The starting design is an antibody Fv modeled against the SSB domain of single-stranded DNA-binding protein from Rickettsia prowazekii.

Target: LNKVILIGNVGRDPEIRTTGEGKKIINLSLATTETWKDRITSERKERTEWHRVVIFSEGLVSIVERYVTKGSKLYIEGSLQTRKWNDNSGQEKYTTEVVLQNFNSQL

Starting design: VH: QVQLQESGPGLVKPSQTLSLTCSFSGFSLSSGRDRLGWIRQPSGKGLEWLAYIEADGKTYYNPSLKSRLTISKDTSKNQVSLKITSVTAADTAVYFCARYRNFYVAYWGQGTLVTVSS VL: DIQMTQSTSSLSASVGDRVTITCRASQRISDYLAWYQQKPGKAVKLLIYYADDLQSGVPSRFSGSGSGTDYTLTISSLQQEDFATYFCQQYKSFPLTFGQGTKLEIK

A model of the two together, with the target as the first chain:
Amino acid sequence: LNKVILIGNVGRDPEIRTTGEGKKIINLSLATTETWKDRITSERKERTEWHRVVIFSEGLVSIVERYVTKGSKLYIEGSLQTRKWNDNSGQEKYTTEVVLQNFNSQL
Amino acid sequence: QVQLQESGPGLVKPSQTLSLTCSFSGFSLSSGRDRLGWIRQPSGKGLEWLAYIEADGKTYYNPSLKSRLTISKDTSKNQVSLKITSVTAADTAVYFCARYRNFYVAYWGQGTLVTVSS
Amino acid sequence: DIQMTQSTSSLSASVGDRVTITCRASQRISDYLAWYQQKPGKAVKLLIYYADDLQSGVPSRFSGSGSGTDYTLTISSLQQEDFATYFCQQYKSFPLTFGQGTKLEIK
Repeated sequence: LNKVILIGNVGRDPEIRTTGEGKKIINLSLATTETWKDRITSERKERTEWHRVVIFSEGLVSIVERYVTKGSKLYIEGSLQTRKWNDNSGQEKYTTEVVLQNFNSQL
Repeated sequence: QVQLQESGPGLVKPSQTLSLTCSFSGFSLSSGRDRLGWIRQPSGKGLEWLAYIEADGKTYYNPSLKSRLTISKDTSKNQVSLKITSVTAADTAVYFCARYRNFYVAYWGQGTLVTVSS
Repeated sequence: DIQMTQSTSSLSASVGDRVTITCRASQRISDYLAWYQQKPGKAVKLLIYYADDLQSGVPSRFSGSGSGTDYTLTISSLQQEDFATYFCQQYKSFPLTFGQGTKLEIK
């Protein structure tokens, strides 16, 4: 099983790219924030994690292109995928992304 | 305020290279949803998409003209340029600078007429 | 390539009329359609995007509708300043293509 569920806010307008095959792909950045109370000081603490979300499905691309902007709150479901690539100096790099399978923007 | 202003040669002889420049202001080309490019309209005819360039420098061309087109940008001058090589009378048109949101044109320049004639 | 057809090249109407302008795509375009207004001596102006979203600053008498291959621009009560040429554009796939235009003239 490979499933990821995130609820968070879009950090900046999603990027829309065209592949070499002419298909549209969207990259977006999703922030999830965890908050808790420090056991010693009683102060509110928070931690924000940023997730790279990639969208390949034509149906999902069309909805995100039209309706999703910076600050949108999303519920998403997807799967983890790690891809390898080479930087300008020839070094291998790895990027882990959430490949979107479903989302809901009503919150 | 978004502004787009085309400048071009007005008259170009056949077989020469047509060079166009669009000066823009009131925005930065920094979003992956924004593009700058060129659309032309021959007299009494429809609009033809030519090319656009993305913020990261990737270029996209109309396949029917791709071998003759070069689009480039100069971010220090806020300019986008188009070159069309080996022009003929079929290249006579009004040339528009265009700013895209996603893949539709949010803002158009006023256009500049280029005539290809001996 | 996706061809865009505006079957009516010229249309005469009076101030106050309800006017419809049609645009047909050679294949389904999934609402990837924009409408533009062109007047002599003025910059072309975006009216409608994604088939039915009204651009900011465009009067509410303009509306878009349609789906699949058939799309319309409607002006509910024609004003003097609305006499112009109107173009549709698809952006489902490359190359980006436009209709031939419909010139709206005073009767």

The heavy chain (HC) lies along the target's loop and strand from D13 to T18, while the light chain (LC) meets K24 and the helix bearing E58, E65 and R66. Binder residues always carry HC or LC, and unlabeled ones belong to the target. Numbering runs sequentially along each chain. All structures and effects on binding are computed estimates, untested in the lab.

## Round 1

Q: What does HC E54D + LC F94A do?

A: It ranks far lower than the start. HC E54 had a salt bridge with R17, and LC F94 only grazed T18. A shorter acid may not reach the arginine, but the variant has no reliable pose to check.

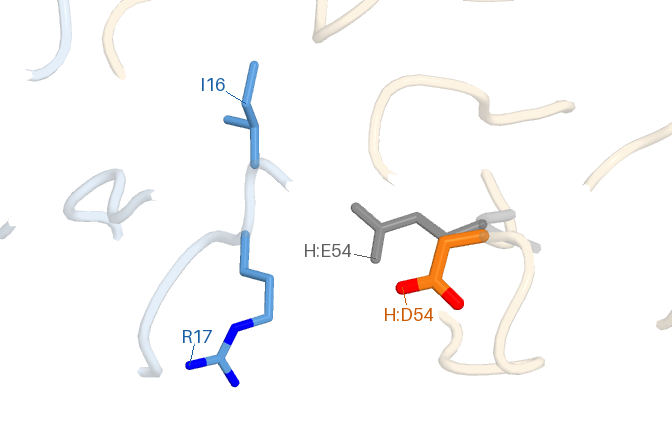
HC E54D near I16 and R17, with the old side chain gray, the new one orange and target residues blue. In every panel, a dashed line is a polar contact in that particular model; only those that persist from model to model count as bonds in the text.

## Round 2

Q: How does HC K58A + LC D52W fare?

A: It probably ranks lower than the start. HC A58 removes a positive charge beside R17, while LC W52 trades a salt bridge with R66 for packing. Hydrogen bonds also shift elsewhere, leaving the cause unclear.

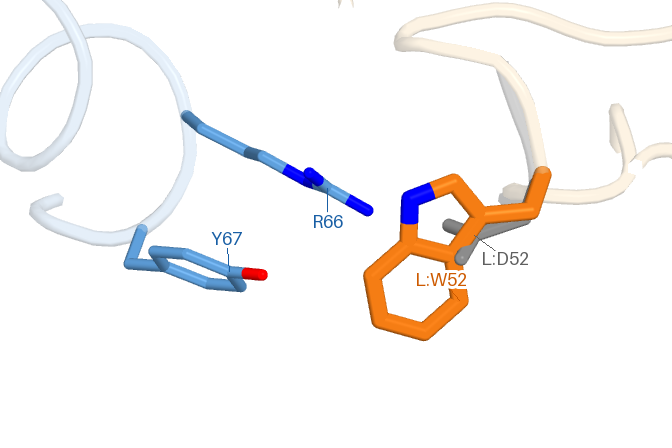
LC D52W beside R66 and Y67.

## Round 3

Q: What about LC D53Q?

A: The calculation disfavors it, and the variant cannot be placed with confidence. Neutral glutamine cannot keep the salt bridge from LC D53 to R66, suggesting that charge matters here.

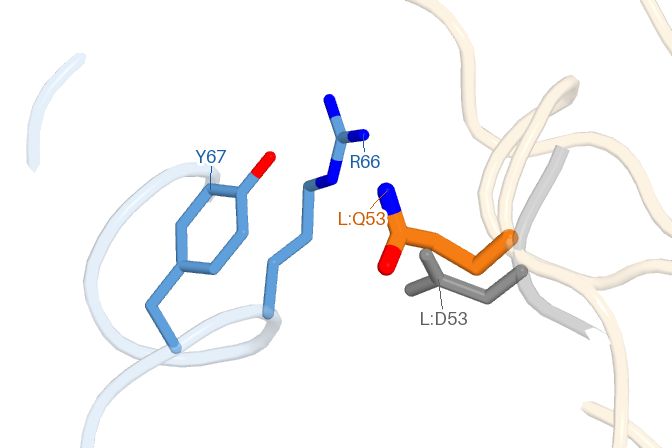
LC D53Q beside R66 and Y67.

## Round 4

Q: What does LC F94A do alone?

A: It ranks level with the start. Alanine gives up only a glancing touch on T18. This points to HC E54D, alone or in combination, as the problem in round 1.

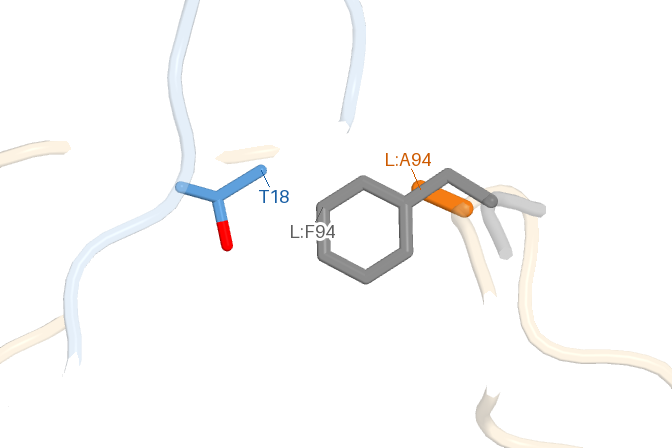
LC F94A near T18.

## Round 5

Q: How does HC R33K + HC E54D compare?

A: It is strongly disfavored, with no dependable pose. HC R33 had hydrogen bonds to the backbone of P14, V64, E65 and V68, a network lysine could hardly reproduce. HC E54D is already suspect, however, so the lysine's share is unknown.

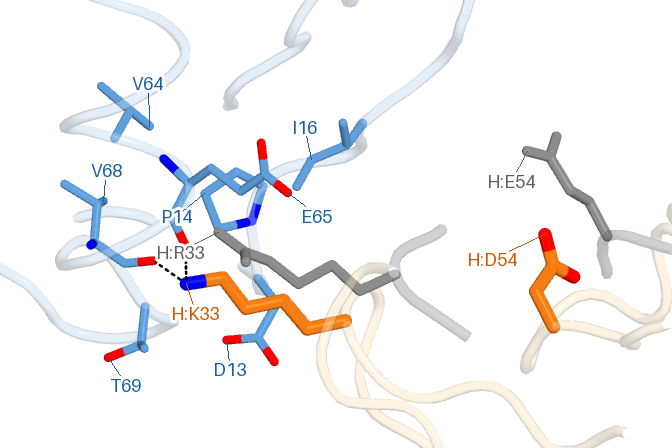
HC R33K + HC E54D, with target residues including P14, V64, E65 and V68.

## Round 6

Q: What happens with LC Y91H?

A: It ranks higher and becomes the best design so far. The backbone hydrogen bond to K24 persists, and neighboring LC K92 gains one too. The smaller ring may let the loop settle against the strand.

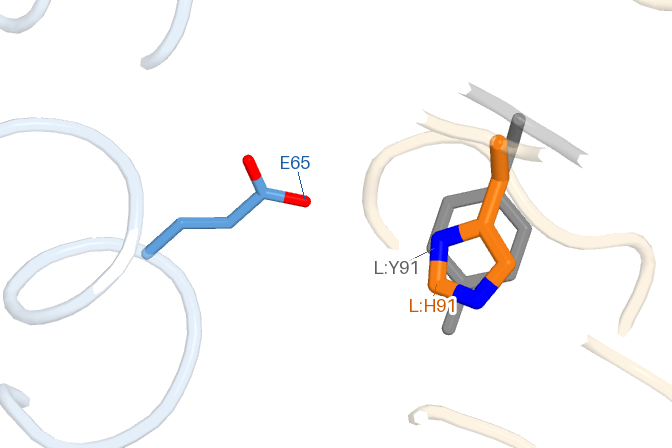
LC Y91H shown with E65.

## Round 7

Q: What does adding HC A106L + LC F94L do?

A: The pair ranks slightly higher and is kept. HC position 106 has no lasting contact before or after. LC F94 had come to rest against T18 and G22, whereas leucine touches only T18. These contacts do not explain the gain.

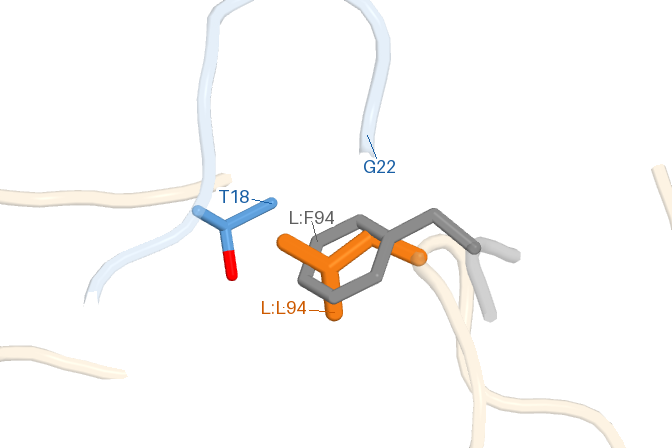
LC F94L near T18 and G22.

## Round 8

Q: How about HC A55Y + LC L96W?

A: The calculation favors the pair, and both carry forward. Neither old residue held a steady contact. Now HC Y55 hydrogen-bonds to E15 and LC W96 lies against T18, while HC F103 gains packing with R17 and T18 and HC E54 regains its bridge to R17. The larger aromatics plausibly fill gaps, though neither can be credited alone.

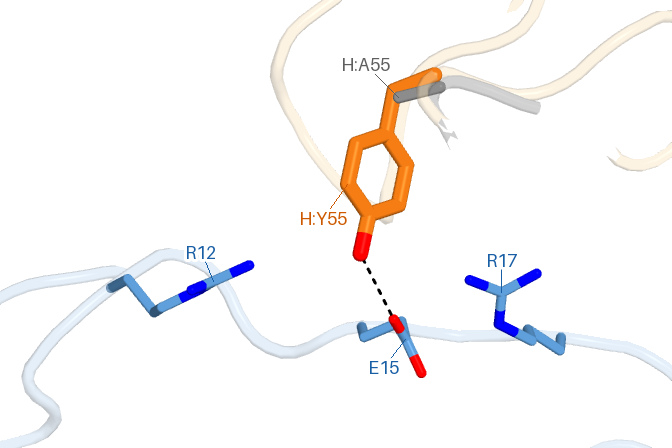
HC A55Y near R12, E15 and R17.

## Round 9

Q: What is the effect of LC D52I?

A: The ranking hardly moves, so aspartate stays. Isoleucine loses the salt bridge to R66, and LC D53 loses its own as well. A new backbone hydrogen bond from LC S30 to R66 may compensate.

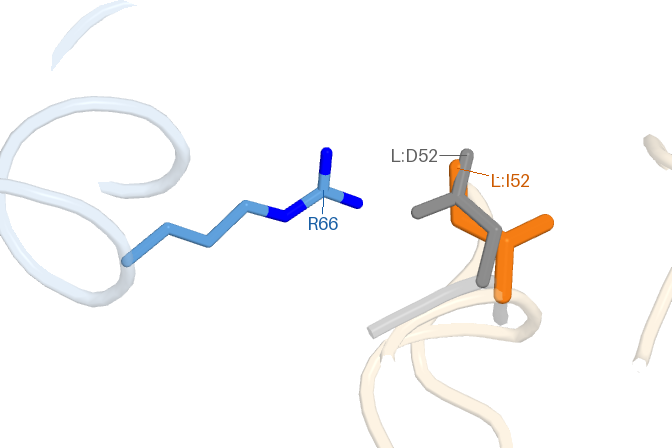
LC D52I beside R66.

## Round 10

Q: Where does HC R33Y + LC Y50Q land?

A: It ranks far lower than the best design so far, and its pose is uncertain. Tyrosine is unlikely to replace the backbone bonds made by HC R33, and glutamine lacks the ring that LC Y50 laid against E65 and R66. Either loss could be responsible.

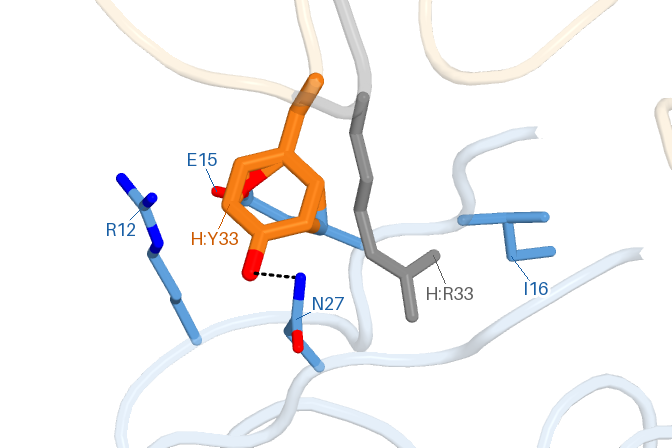
HC R33Y with R12, E15, I16 and N27, the old binder overlaid on the new pose.

## Round 11

Q: What does HC G32S change?

A: It is slightly disfavored. Glycine's backbone paired with that of I16, whereas serine bonds to the P14 backbone and touches E15. Next door, HC R33 loses its bonds to P14 and V64, suggesting that even a small side chain shifts the loop.

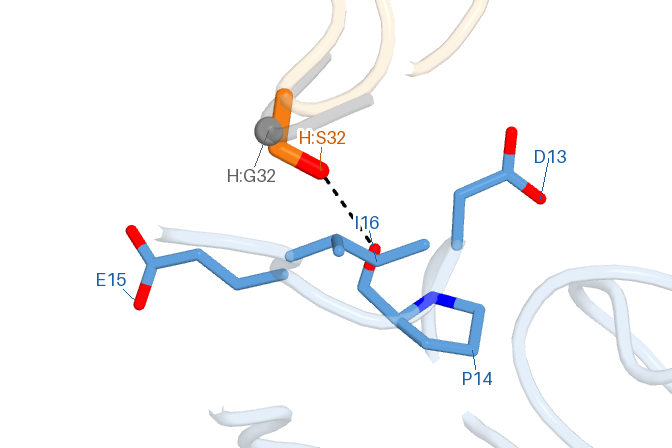
HC G32S beside D13, P14, E15 and I16.

## Round 12

Q: And HC Y60S?

A: It ranks about the same and is not kept. By now the tyrosine only brushes R17 and T18, and serine still brushes T18, so the ring seems to contribute little.

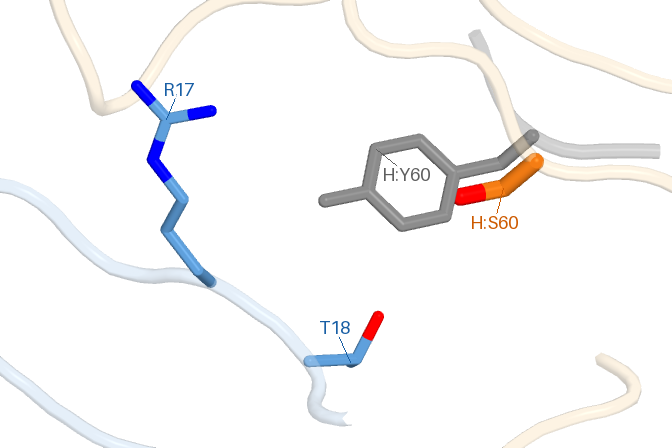
HC Y60S near R17 and T18.

## Round 13

Q: How does HC K58D + LC L94S fare?

A: The calculation strongly disfavors it. HC K58 had only skimmed R17, and LC L94 had rested on T18. An acid near arginine looks reasonable on paper, but without a trustworthy pose the drop remains unexplained.

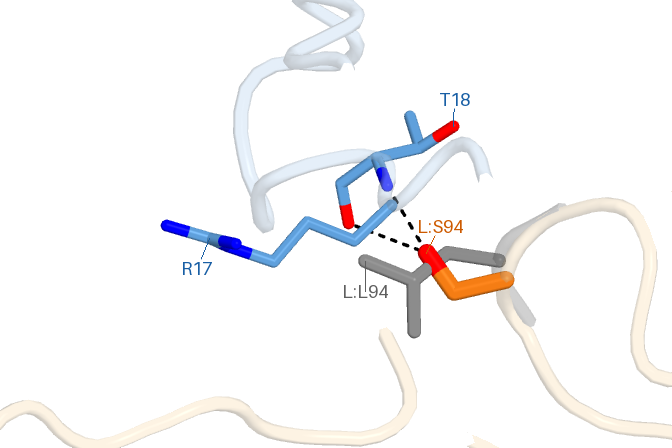
LC L94S with R17 and T18, the old binder overlaid on the new pose.

## Round 14

Q: What comes of HC L36W + HC Y55S?

A: The pair ranks lower. HC S55 loses the hydrogen bond to E15, and packing disappears between HC F103 and R17 and between LC W96 and T18. HC position 36 has no steady target contact either way, but its added bulk might disturb nearby loops.

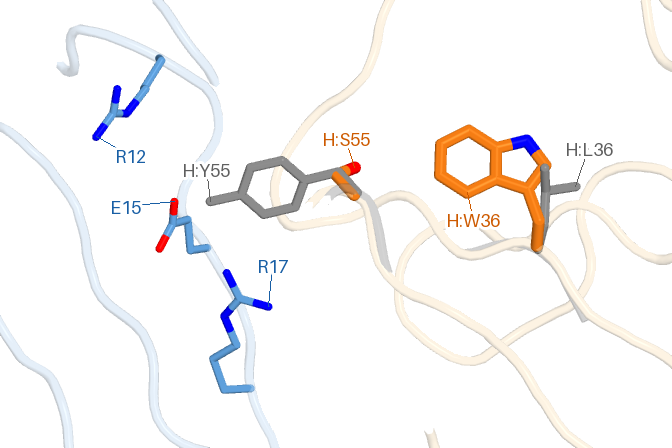
HC L36W + HC Y55S with R12, E15 and R17.

## Round 15

Q: What about HC G32K?

A: This substitution is disfavored. Lysine lies against E15 without forming a salt bridge, and the backbone pairing with I16 is lost. As with serine, a side chain here seems to cost more than it adds.

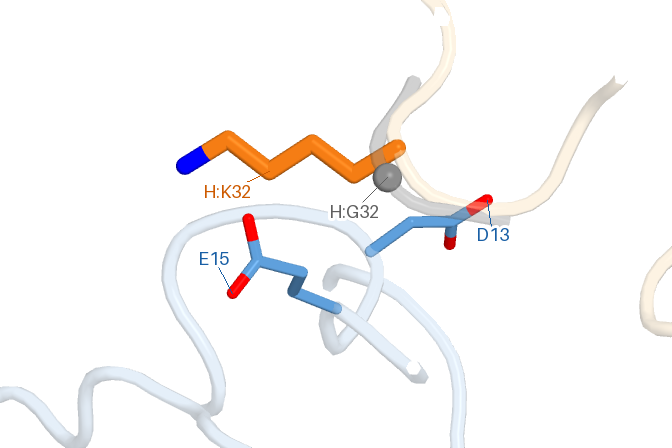
HC G32K near D13 and E15.

## Round 16

Q: What does LC L94A do?

A: It ranks higher and is carried forward. Packing against T18 gives way to a hydrogen bond between the alanine and G22 backbones, perhaps because a small residue lets the loop approach. Alanine made no difference in round 4, so its benefit probably depends on the substitutions kept since.

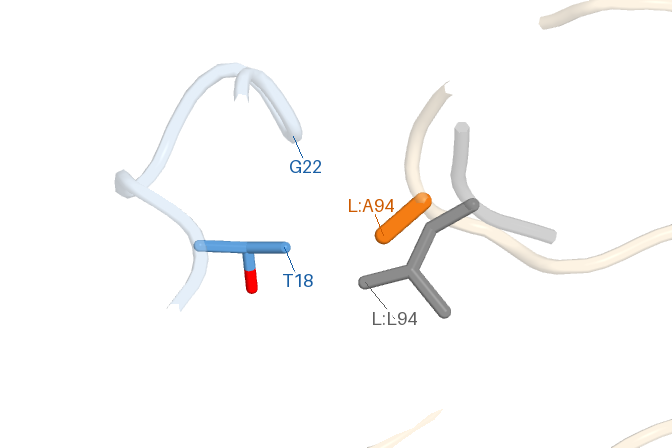
LC L94A near T18 and G22.

## Round 17

Q: How does HC D56Q compare?

A: The ranking is essentially unchanged, and aspartate stays. Glutamine removes a negative charge beside E15 but gives up a salt bridge with R17. HC E54 also loses its bridge, and HC Y55 its bond to E15, so relief and losses may cancel.

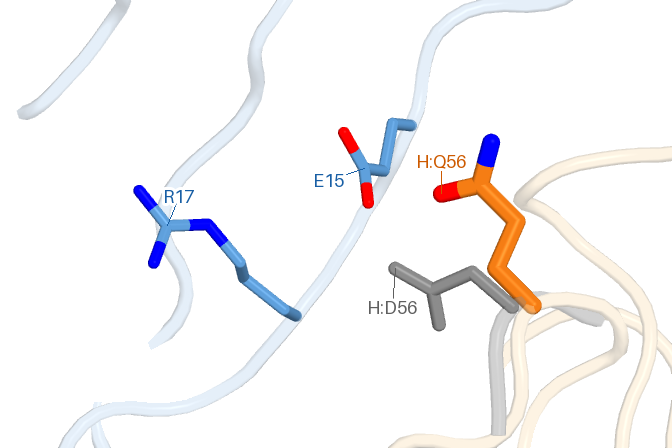
HC D56Q near E15 and R17.

## The final design

The overall best comes from round 16 and ranks far higher than the start, with a confidently predicted interface. It carries HC A55Y + HC A106L + LC Y91H + LC F94A + LC L96W.

Final design: VH: QVQLQESGPGLVKPSQTLSLTCSFSGFSLSSGRDRLGWIRQPSGKGLEWLAYIEYDGKTYYNPSLKSRLTISKDTSKNQVSLKITSVTAADTAVYFCARYRNFYVLYWGQGTLVTVSS VL: DIQMTQSTSSLSASVGDRVTITCRASQRISDYLAWYQQKPGKAVKLLIYYADDLQSGVPSRFSGSGSGTDYTLTISSLQQEDFATYFCQQHKSAPWTFGQGTKLEIK

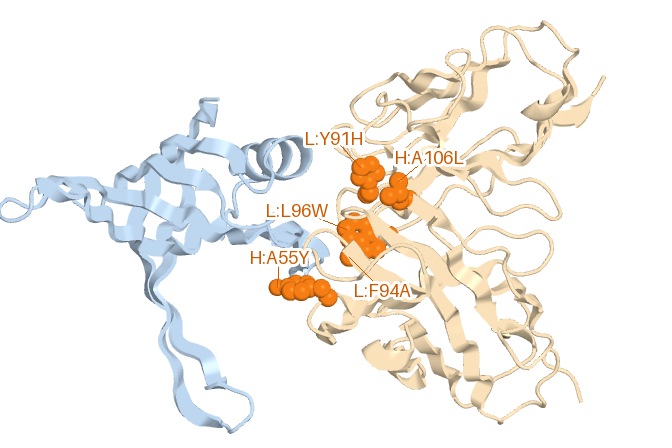
The final complex, with the target pale blue, the binder pale orange and side chains that differ from the start as orange spheres.

## What this target wants

The predictions favor a binder that engages the target's backbone. That means glycine at HC 32 pairing with I16, arginine at HC 33 reaching V64, E65 and V68, and histidine at LC 91 by K24. In the final setting, it also means alanine at LC 94 against G22.

Around these, the favored design places aromatics: HC Y55 at E15, HC F103 and LC W96 over T18, and LC Y50 against E65 and R66. Acids meet the target's arginines, with glutamate at HC 54 for R17 and aspartate at LC 53 for R66. Several of these preferences rest only on modeled contacts or paired substitutions.

LC 52, HC 56 and HC 60 each tolerate the single substitution tried. The calculations argue against adding a side chain at HC 32 or neutralizing LC D53 and, less directly, against shortening HC E54 or replacing HC R33, HC Y55 or LC Y50.